The target was a bacterial PadR N-terminal domain-containing transcription regulator.

Target sequence: MNIEDWKSQLKRGTLEFCILLLIQSEPSYGYGIISKLEQYPIVAAKENTIYPLLRRLLKEGYIDANWREGTEGLPPRKYYSLTEKGLEYISAMSKEWTNLVCSIEALKGGASWTKD

Starting binder sequence: NIKKEILEEIDEKMDKMERYLERMTVKMKKNGGSDSEEKREYEKVIEEAMELLYELMEIKKKL

All structures and binding effects described here were computed, and none was measured.

## Variant 1

The starting binder, the first reference, received p.Ala49Leu, p.Leu53Phe and p.Glu55Ile in its second helix. Leu53 had rested against target Trp67 and Pro76; Ala49 and Glu55 had no stable partners.

Predicted affinity increased, and this became the reference. Leu49 reached target Pro76, Phe53 added target Arg68 and Glu69, and Ile55 made no lasting contact. Binder Leu21 and Ile46 now met target Pro75, which binder Met50 left. Binder Tyr54 gave up target Pro76 and moved its hydrogen bond from the target's Gly70 backbone to Glu69. Fuller nonpolar coverage probably helped, though no replacement can be credited alone.

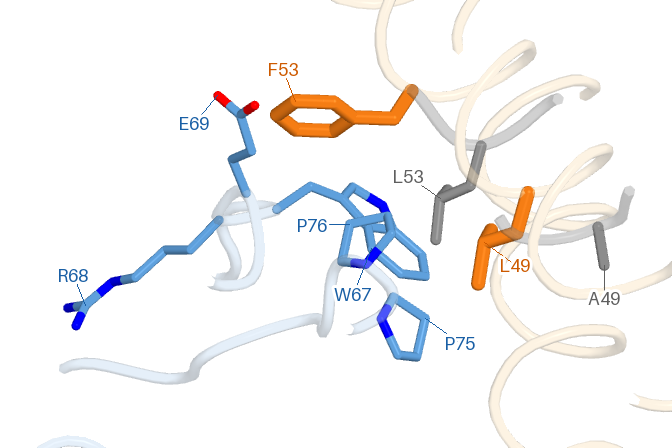
Replacements p.Leu53Phe and p.Ala49Leu (old side chains gray, new orange) near target Trp67, Arg68, Glu69, Pro75 and Pro76 (blue), with the old binder laid onto the new pose. These views use one predicted model apiece and draw its polar contacts as dashes; the discussion ignores those that don't recur across predictions.

## Variant 2

In the binder's first helix, p.Glu18Arg replaced a glutamate that lay against target Trp67 and Arg77 and hydrogen-bonded to the target's Lys78 backbone.

The result was a large predicted loss, with no reliable placement of the binder. Arginine presumably could not accept that hydrogen bond, and brought positive charge to a basic strand.

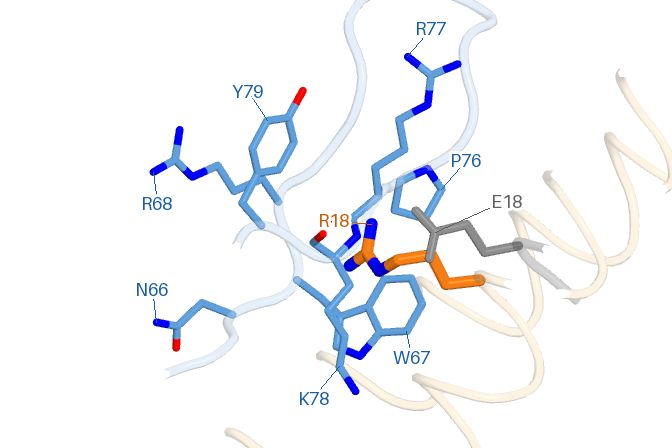
Replacement p.Glu18Arg near target Trp67, Arg77 and Lys78, laid onto the reference pose.

## Variant 3

This variant combined p.Glu18Ala, p.Glu22Asn and p.Tyr54Asn. Glu18 had held the target's Lys78 backbone, Glu22 had touched target Tyr31 and formed a salt bridge with Arg77, and Tyr54 had engaged target Glu69.

Predicted affinity decreased sharply. The binder shifted: Ala18 retained only target Trp67, Asn22 touched target Tyr31 and hydrogen-bonded to Arg77, and Asn54 lost steady contact. Shortening the side chains at 18 and 54 may have loosened both helices.

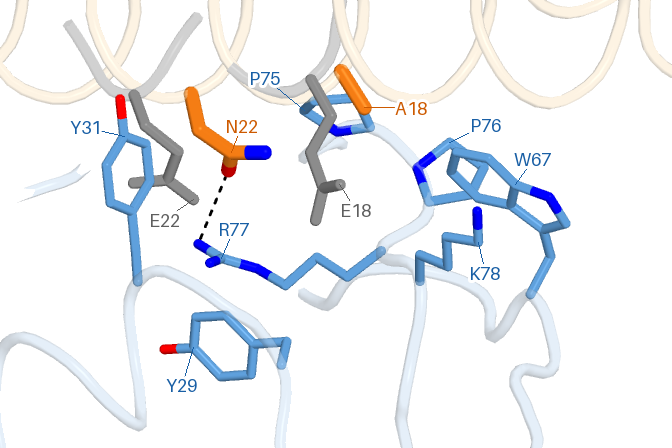
Replacements p.Glu18Ala and p.Glu22Asn near target Tyr31, Trp67, Arg77 and Lys78.

## Variant 4

With p.Asp15Met, the first helix exchanged an aspartate that had leaned on target Lys78 and formed a salt bridge with it.

This was predicted to improve binding and became the reference. Met15 still touched target Lys78 and also reached Tyr51 and Trp67. A flexible nonpolar chain among aromatic rings was apparently worth more than the ion pair.

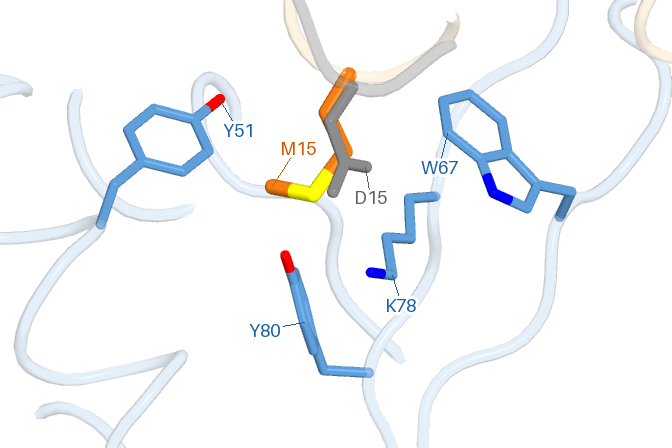
Replacement p.Asp15Met near target Tyr51, Trp67, Lys78 and Tyr80.

## Variant 5

Next, p.Met15Trp replaced the methionine lying against target Tyr51, Trp67 and Lys78.

A predicted loss followed, so Met15 stayed. Trp15 kept both aromatic partners but exchanged target Lys78 for Arg55. The rigid indole probably fitted this space less well than methionine.

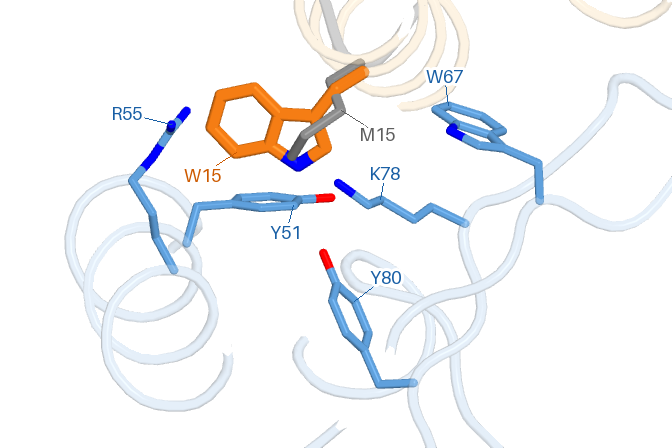
Replacement p.Met15Trp near target Tyr51, Arg55, Trp67 and Lys78.

## Variant 6

Here p.Met15Phe, p.Glu18Leu and p.Glu22Arg came together. Met15 had contacted target Tyr51, Trp67 and Lys78; Glu18 and Glu22 had bonded to the target's Lys78 backbone and Arg77, respectively.

The combination was predicted to be severely damaging, and the binding mode became uncertain. Leucine cannot supply the hydrogen bond, and Arg22 might repel target Arg77. The share of Phe15 remained unknown.

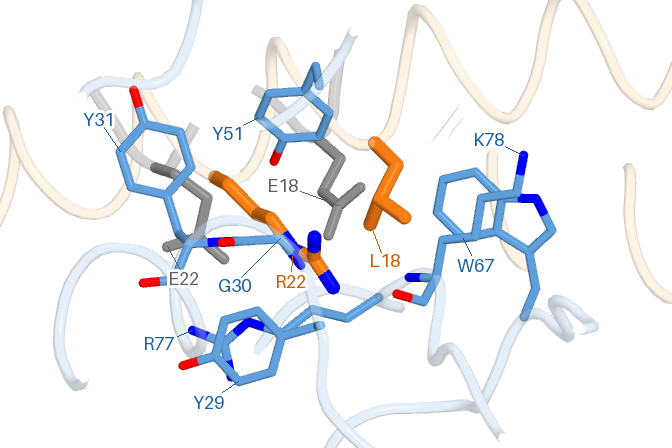
Replacements p.Glu18Leu and p.Glu22Arg near target Tyr31, Trp67, Arg77 and Lys78, laid onto the reference pose.

## Variant 7

The first helix received p.Arg19Ile, p.Leu21Ile and p.Arg23Tyr. Both arginines had formed salt bridges with Glu47 on a target helix; Arg19 also touched target Tyr51, and Leu21 target Pro75.

Predicted affinity fell steeply, and no convincing complex emerged. Leaving target Glu47 without its positive partners was a plausible cause, although β-branched isoleucines may also have strained the binder helix.

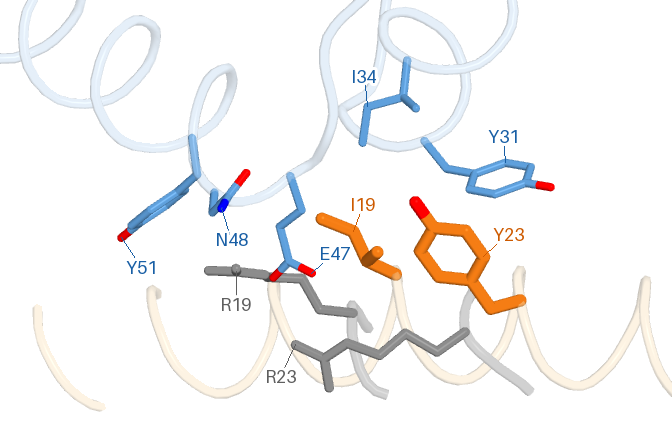
Replacements p.Arg19Ile and p.Arg23Tyr near target Tyr31, Glu47 and Tyr51.

## Variant 8

This variant carried p.Met14Glu, p.Arg19Val and p.Glu22Leu. Met14 had covered target Trp67, while Arg19 and Glu22 had paired with target Glu47 and Arg77, respectively.

The set was predicted to impair binding greatly and gave no trustworthy pose. Placing a charge against the tryptophan and removing ion pairs could each have contributed.

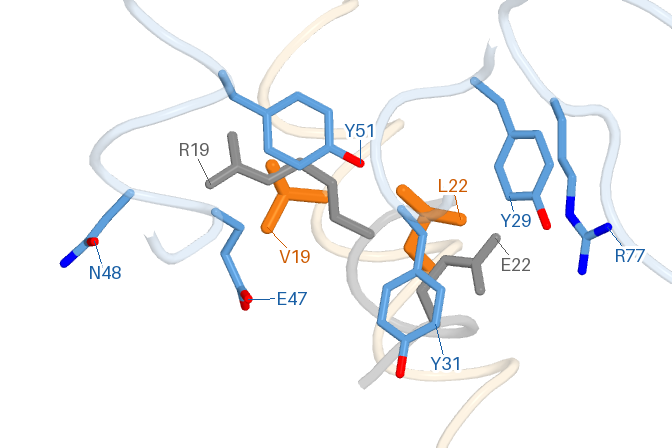
Replacements p.Glu22Leu and p.Arg19Val near target Tyr31, Glu47, Tyr51 and Arg77.

## Variant 9

The replacements p.Tyr42Met, p.Ile46Leu and p.Leu49Lys faced the target's proline-containing loop. Tyr42 had grazed target Pro75, Ile46 had rested on it, and Leu49 had covered target Pro76.

Together they produced a large predicted loss. Met42 and Lys49 found no stable partners, Leu46 only brushed target Gly73, and binder Phe53 lost target Arg68. Uncovering the nonpolar proline rings was the likely cost.

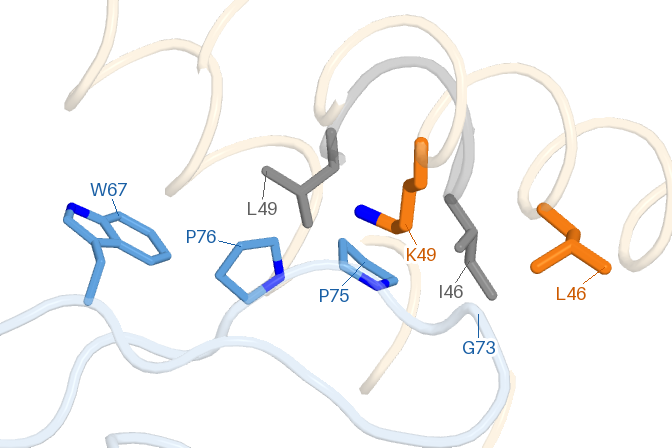
Replacements p.Leu49Lys and p.Ile46Leu near target Trp67, Gly73, Pro75 and Pro76.

## Variant 10

The single replacement p.Glu18Pro returned to the glutamate that touched target Trp67 and Arg77 and bonded to the Lys78 backbone.

It was predicted to be highly damaging, leaving the binder's position unresolved. Proline could not reproduce that bond and probably distorted the helix as well.

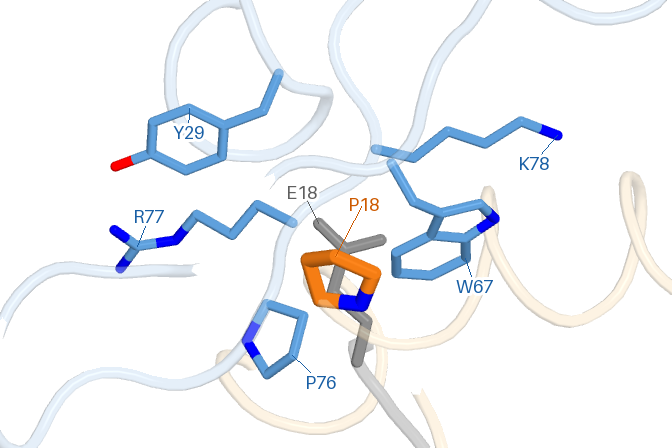
Replacement p.Glu18Pro near target Trp67, Arg77 and Lys78, laid onto the reference pose.

## Variant 11

In the first helix, p.Glu12Gln neutralized a residue that had only skimmed target Arg55.

This was predicted to be tolerated, with essentially no change, and was not carried forward. Gln12 made no persistent contact, suggesting that the original charge contributed little.

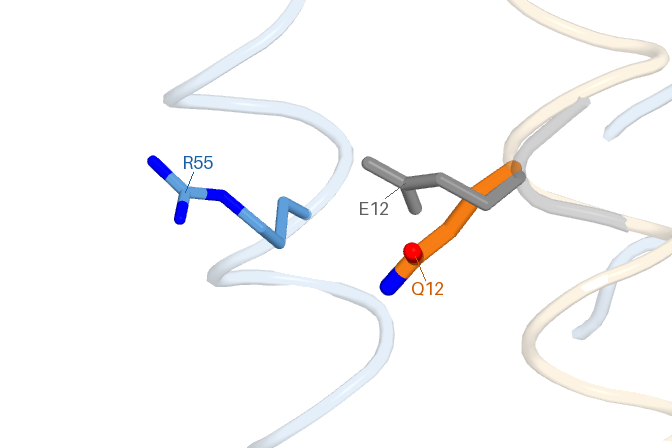
Replacement p.Glu12Gln near target Arg55.

## Variant 12

One residue earlier, p.Asp11Tyr replaced an aspartate that hydrogen-bonded to target Trp67 and formed a salt bridge with target Lys78.

Predicted affinity decreased greatly, and the binder could not be placed with confidence. A compact carboxylate could serve both partners, which a bulky neutral ring presumably could not.

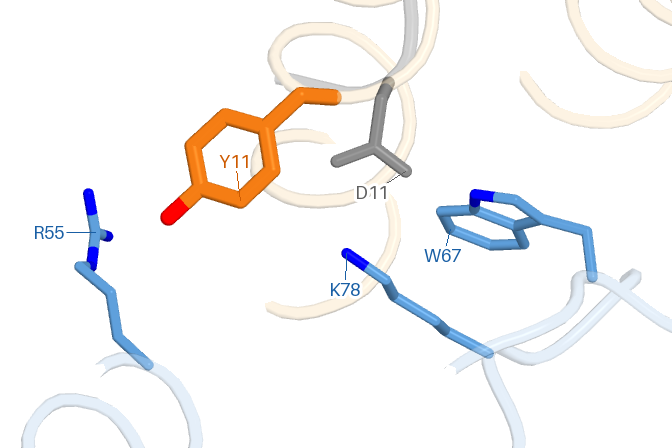
Replacement p.Asp11Tyr near target Arg55, Trp67 and Lys78, laid onto the reference pose.

## Variant 13

In the second helix, p.Phe53Gln exchanged the ring spanning target Trp67, Arg68, Glu69 and Pro76 for an amide.

A large predicted loss resulted, without a dependable pose. Since leucine had also supported a complex here, the site appeared to need nonpolar bulk, which glutamine lacks.

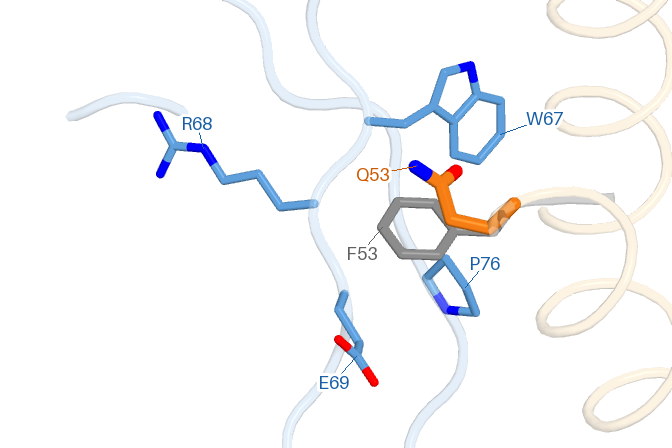
Replacement p.Phe53Gln near target Trp67, Arg68, Glu69 and Pro76, laid onto the reference pose.

## Variant 14

This variant joined p.Glu18Asp, p.Glu22Tyr and p.Leu49Asn. The old residues had engaged the target's Lys78 backbone, Tyr31 with Arg77, and Pro76, respectively.

Binding was predicted to be strongly impaired. Asp18 merely brushed its surroundings and lacked the backbone hydrogen bond. Tyr22 kept target Tyr31 but not Arg77, while Asn49 still touched target Pro76. Aspartate may have been too short despite its conserved charge, though the other replacements could share responsibility.

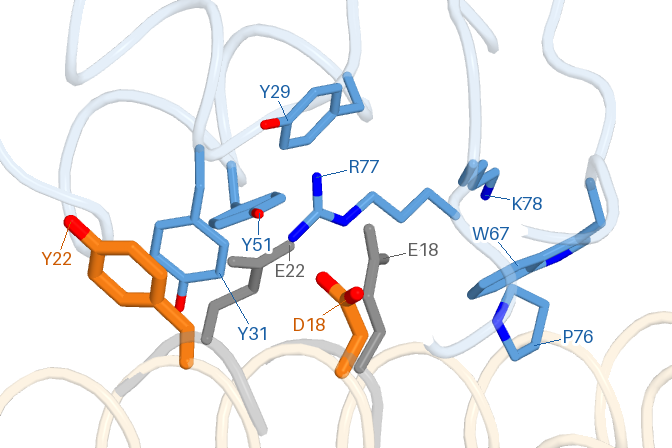
Replacements p.Glu18Asp and p.Glu22Tyr near target Tyr31, Trp67, Arg77 and Lys78.

## Variant 15

The binder next received p.Glu22Ser, p.Glu47Ala and p.Leu56Tyr. Glu22 had touched target Tyr31 and paired with Arg77, the binder's own Glu47 had no steady target contact, and Leu56 had lain against target Trp67.

The combination was predicted to be advantageous and became the reference. Ser22 kept target Tyr31 and hydrogen-bonded to Arg77, so the salt bridge was dispensable in this setting. Tyr56 stayed on target Trp67, and Ala47 remained without a partner. Aromatic packing or alanine's helix preference may have helped, but the contacts did not single out a cause.

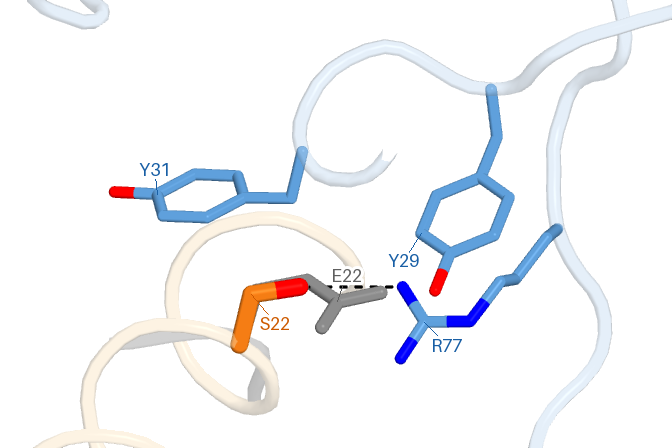
Replacement p.Glu22Ser near target Tyr29, Tyr31 and Arg77.

## Variant 16

This variant introduced p.Lys4Arg, p.Val26Lys and p.Ile46Lys. Of the old residues, only Ile46 had a steady target partner, Pro75.

Predicted affinity was about the same, and the reference stood. Arg4 made no lasting contact, Lys26 formed a salt bridge with target Glu38, and Lys46 kept target Pro75 while hydrogen-bonding to the Gly73 backbone. Binder Met50 lost target Glu69. The new polar bonds, probably exposed to water, brought no net predicted gain.

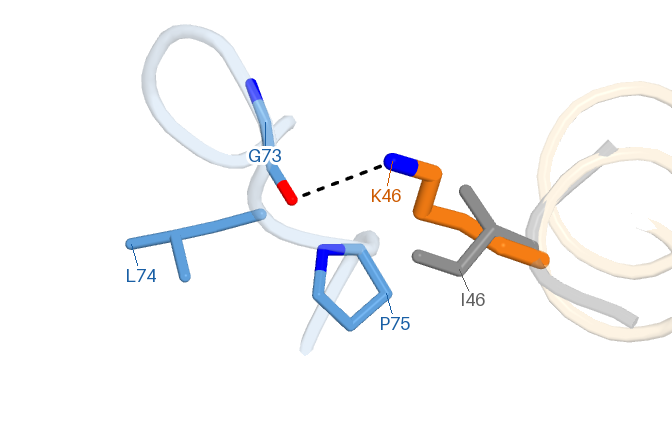
Replacement p.Ile46Lys near target Gly73, Leu74 and Pro75.

## Variant 17

Here p.Arg23Glu, p.Phe53Val and p.Tyr56Arg were combined. Arg23 had paired with target Glu47, Phe53 had spanned target Trp67, Arg68, Glu69 and Pro76, and Tyr56 had adjoined target Trp67.

They brought a severe predicted loss and no credible binding mode. Glu23 would likely repel target Glu47, while the other replacements removed aromatic cover from target Trp67.

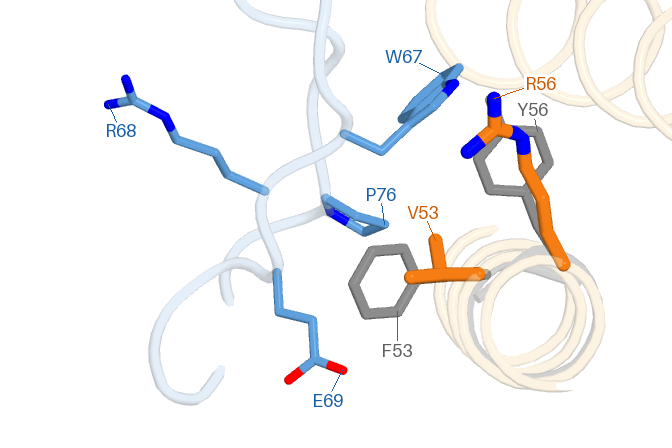
Replacements p.Phe53Val and p.Tyr56Arg near target Trp67, Arg68, Glu69 and Pro76.

## Variant 18

On its own, p.Ile46Lys replaced the isoleucine resting on target Pro75.

It was predicted to be tolerated, with no appreciable change, and was not kept. Lys46 again touched target Pro75 and bonded to the Gly73 backbone, while binder Ser22 lost its hydrogen bond to target Arg77. Lysine's aliphatic stem apparently substituted for isoleucine.

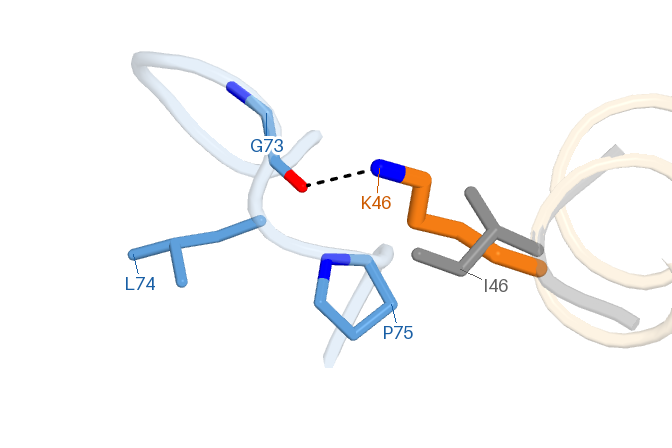
Replacement p.Ile46Lys near target Gly73, Leu74 and Pro75.

## The resulting design

Variant 15 was the best overall, with a confidently modelled interface and a large predicted gain over the start. It carried p.Asp15Met, p.Glu22Ser, p.Glu47Ala, p.Ala49Leu, p.Leu53Phe, p.Glu55Ile and p.Leu56Tyr.

Final binder sequence: NIKKEILEEIDEKMMKMERYLSRMTVKMKKNGGSDSEEKREYEKVIAELMELFYIYMEIKKKL

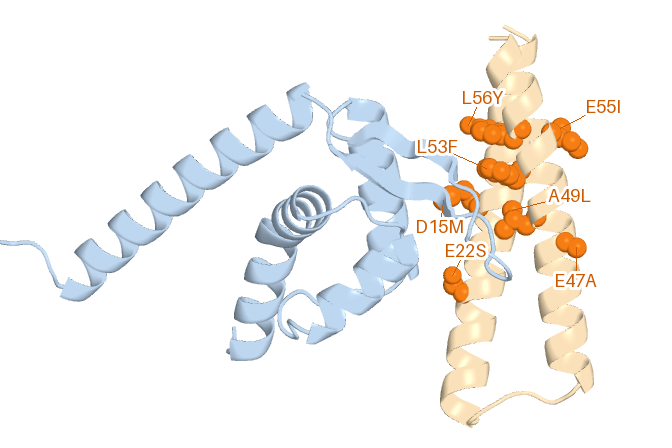
The whole final complex, with the target pale blue, the binder pale orange and side chains differing from the start as orange spheres.

## What the target wanted

The predictions favored nonpolar cover over target Trp67, supplied by binder Met14, Met15, Phe53 and Tyr56, and over target Pro75 and Pro76, supplied by binder Leu21, Ile46, Leu49, Met50 and Phe53. Binder position 15 preferred flexible methionine to aspartate or tryptophan, position 53 favored a large hydrophobic side chain, and position 46 tolerated lysine.

They also favored keeping specific polar partners: binder Asp11 for target Trp67 and Lys78, and above all binder Glu18 for the target's Lys78 backbone, since every variant altering it showed a large predicted loss. Evidence from combined replacements supported binder Arg19 and Arg23 opposite target Glu47, binder Tyr54 at target Glu69, and serine or glutamate at binder position 22 beside target Arg77.

The predictions argued against bulk at binder position 11, glutamine at 53, proline at 18, and like charges facing target Glu47 or Arg77. Extra polar bonds at the interface's edge offered no predicted advantage.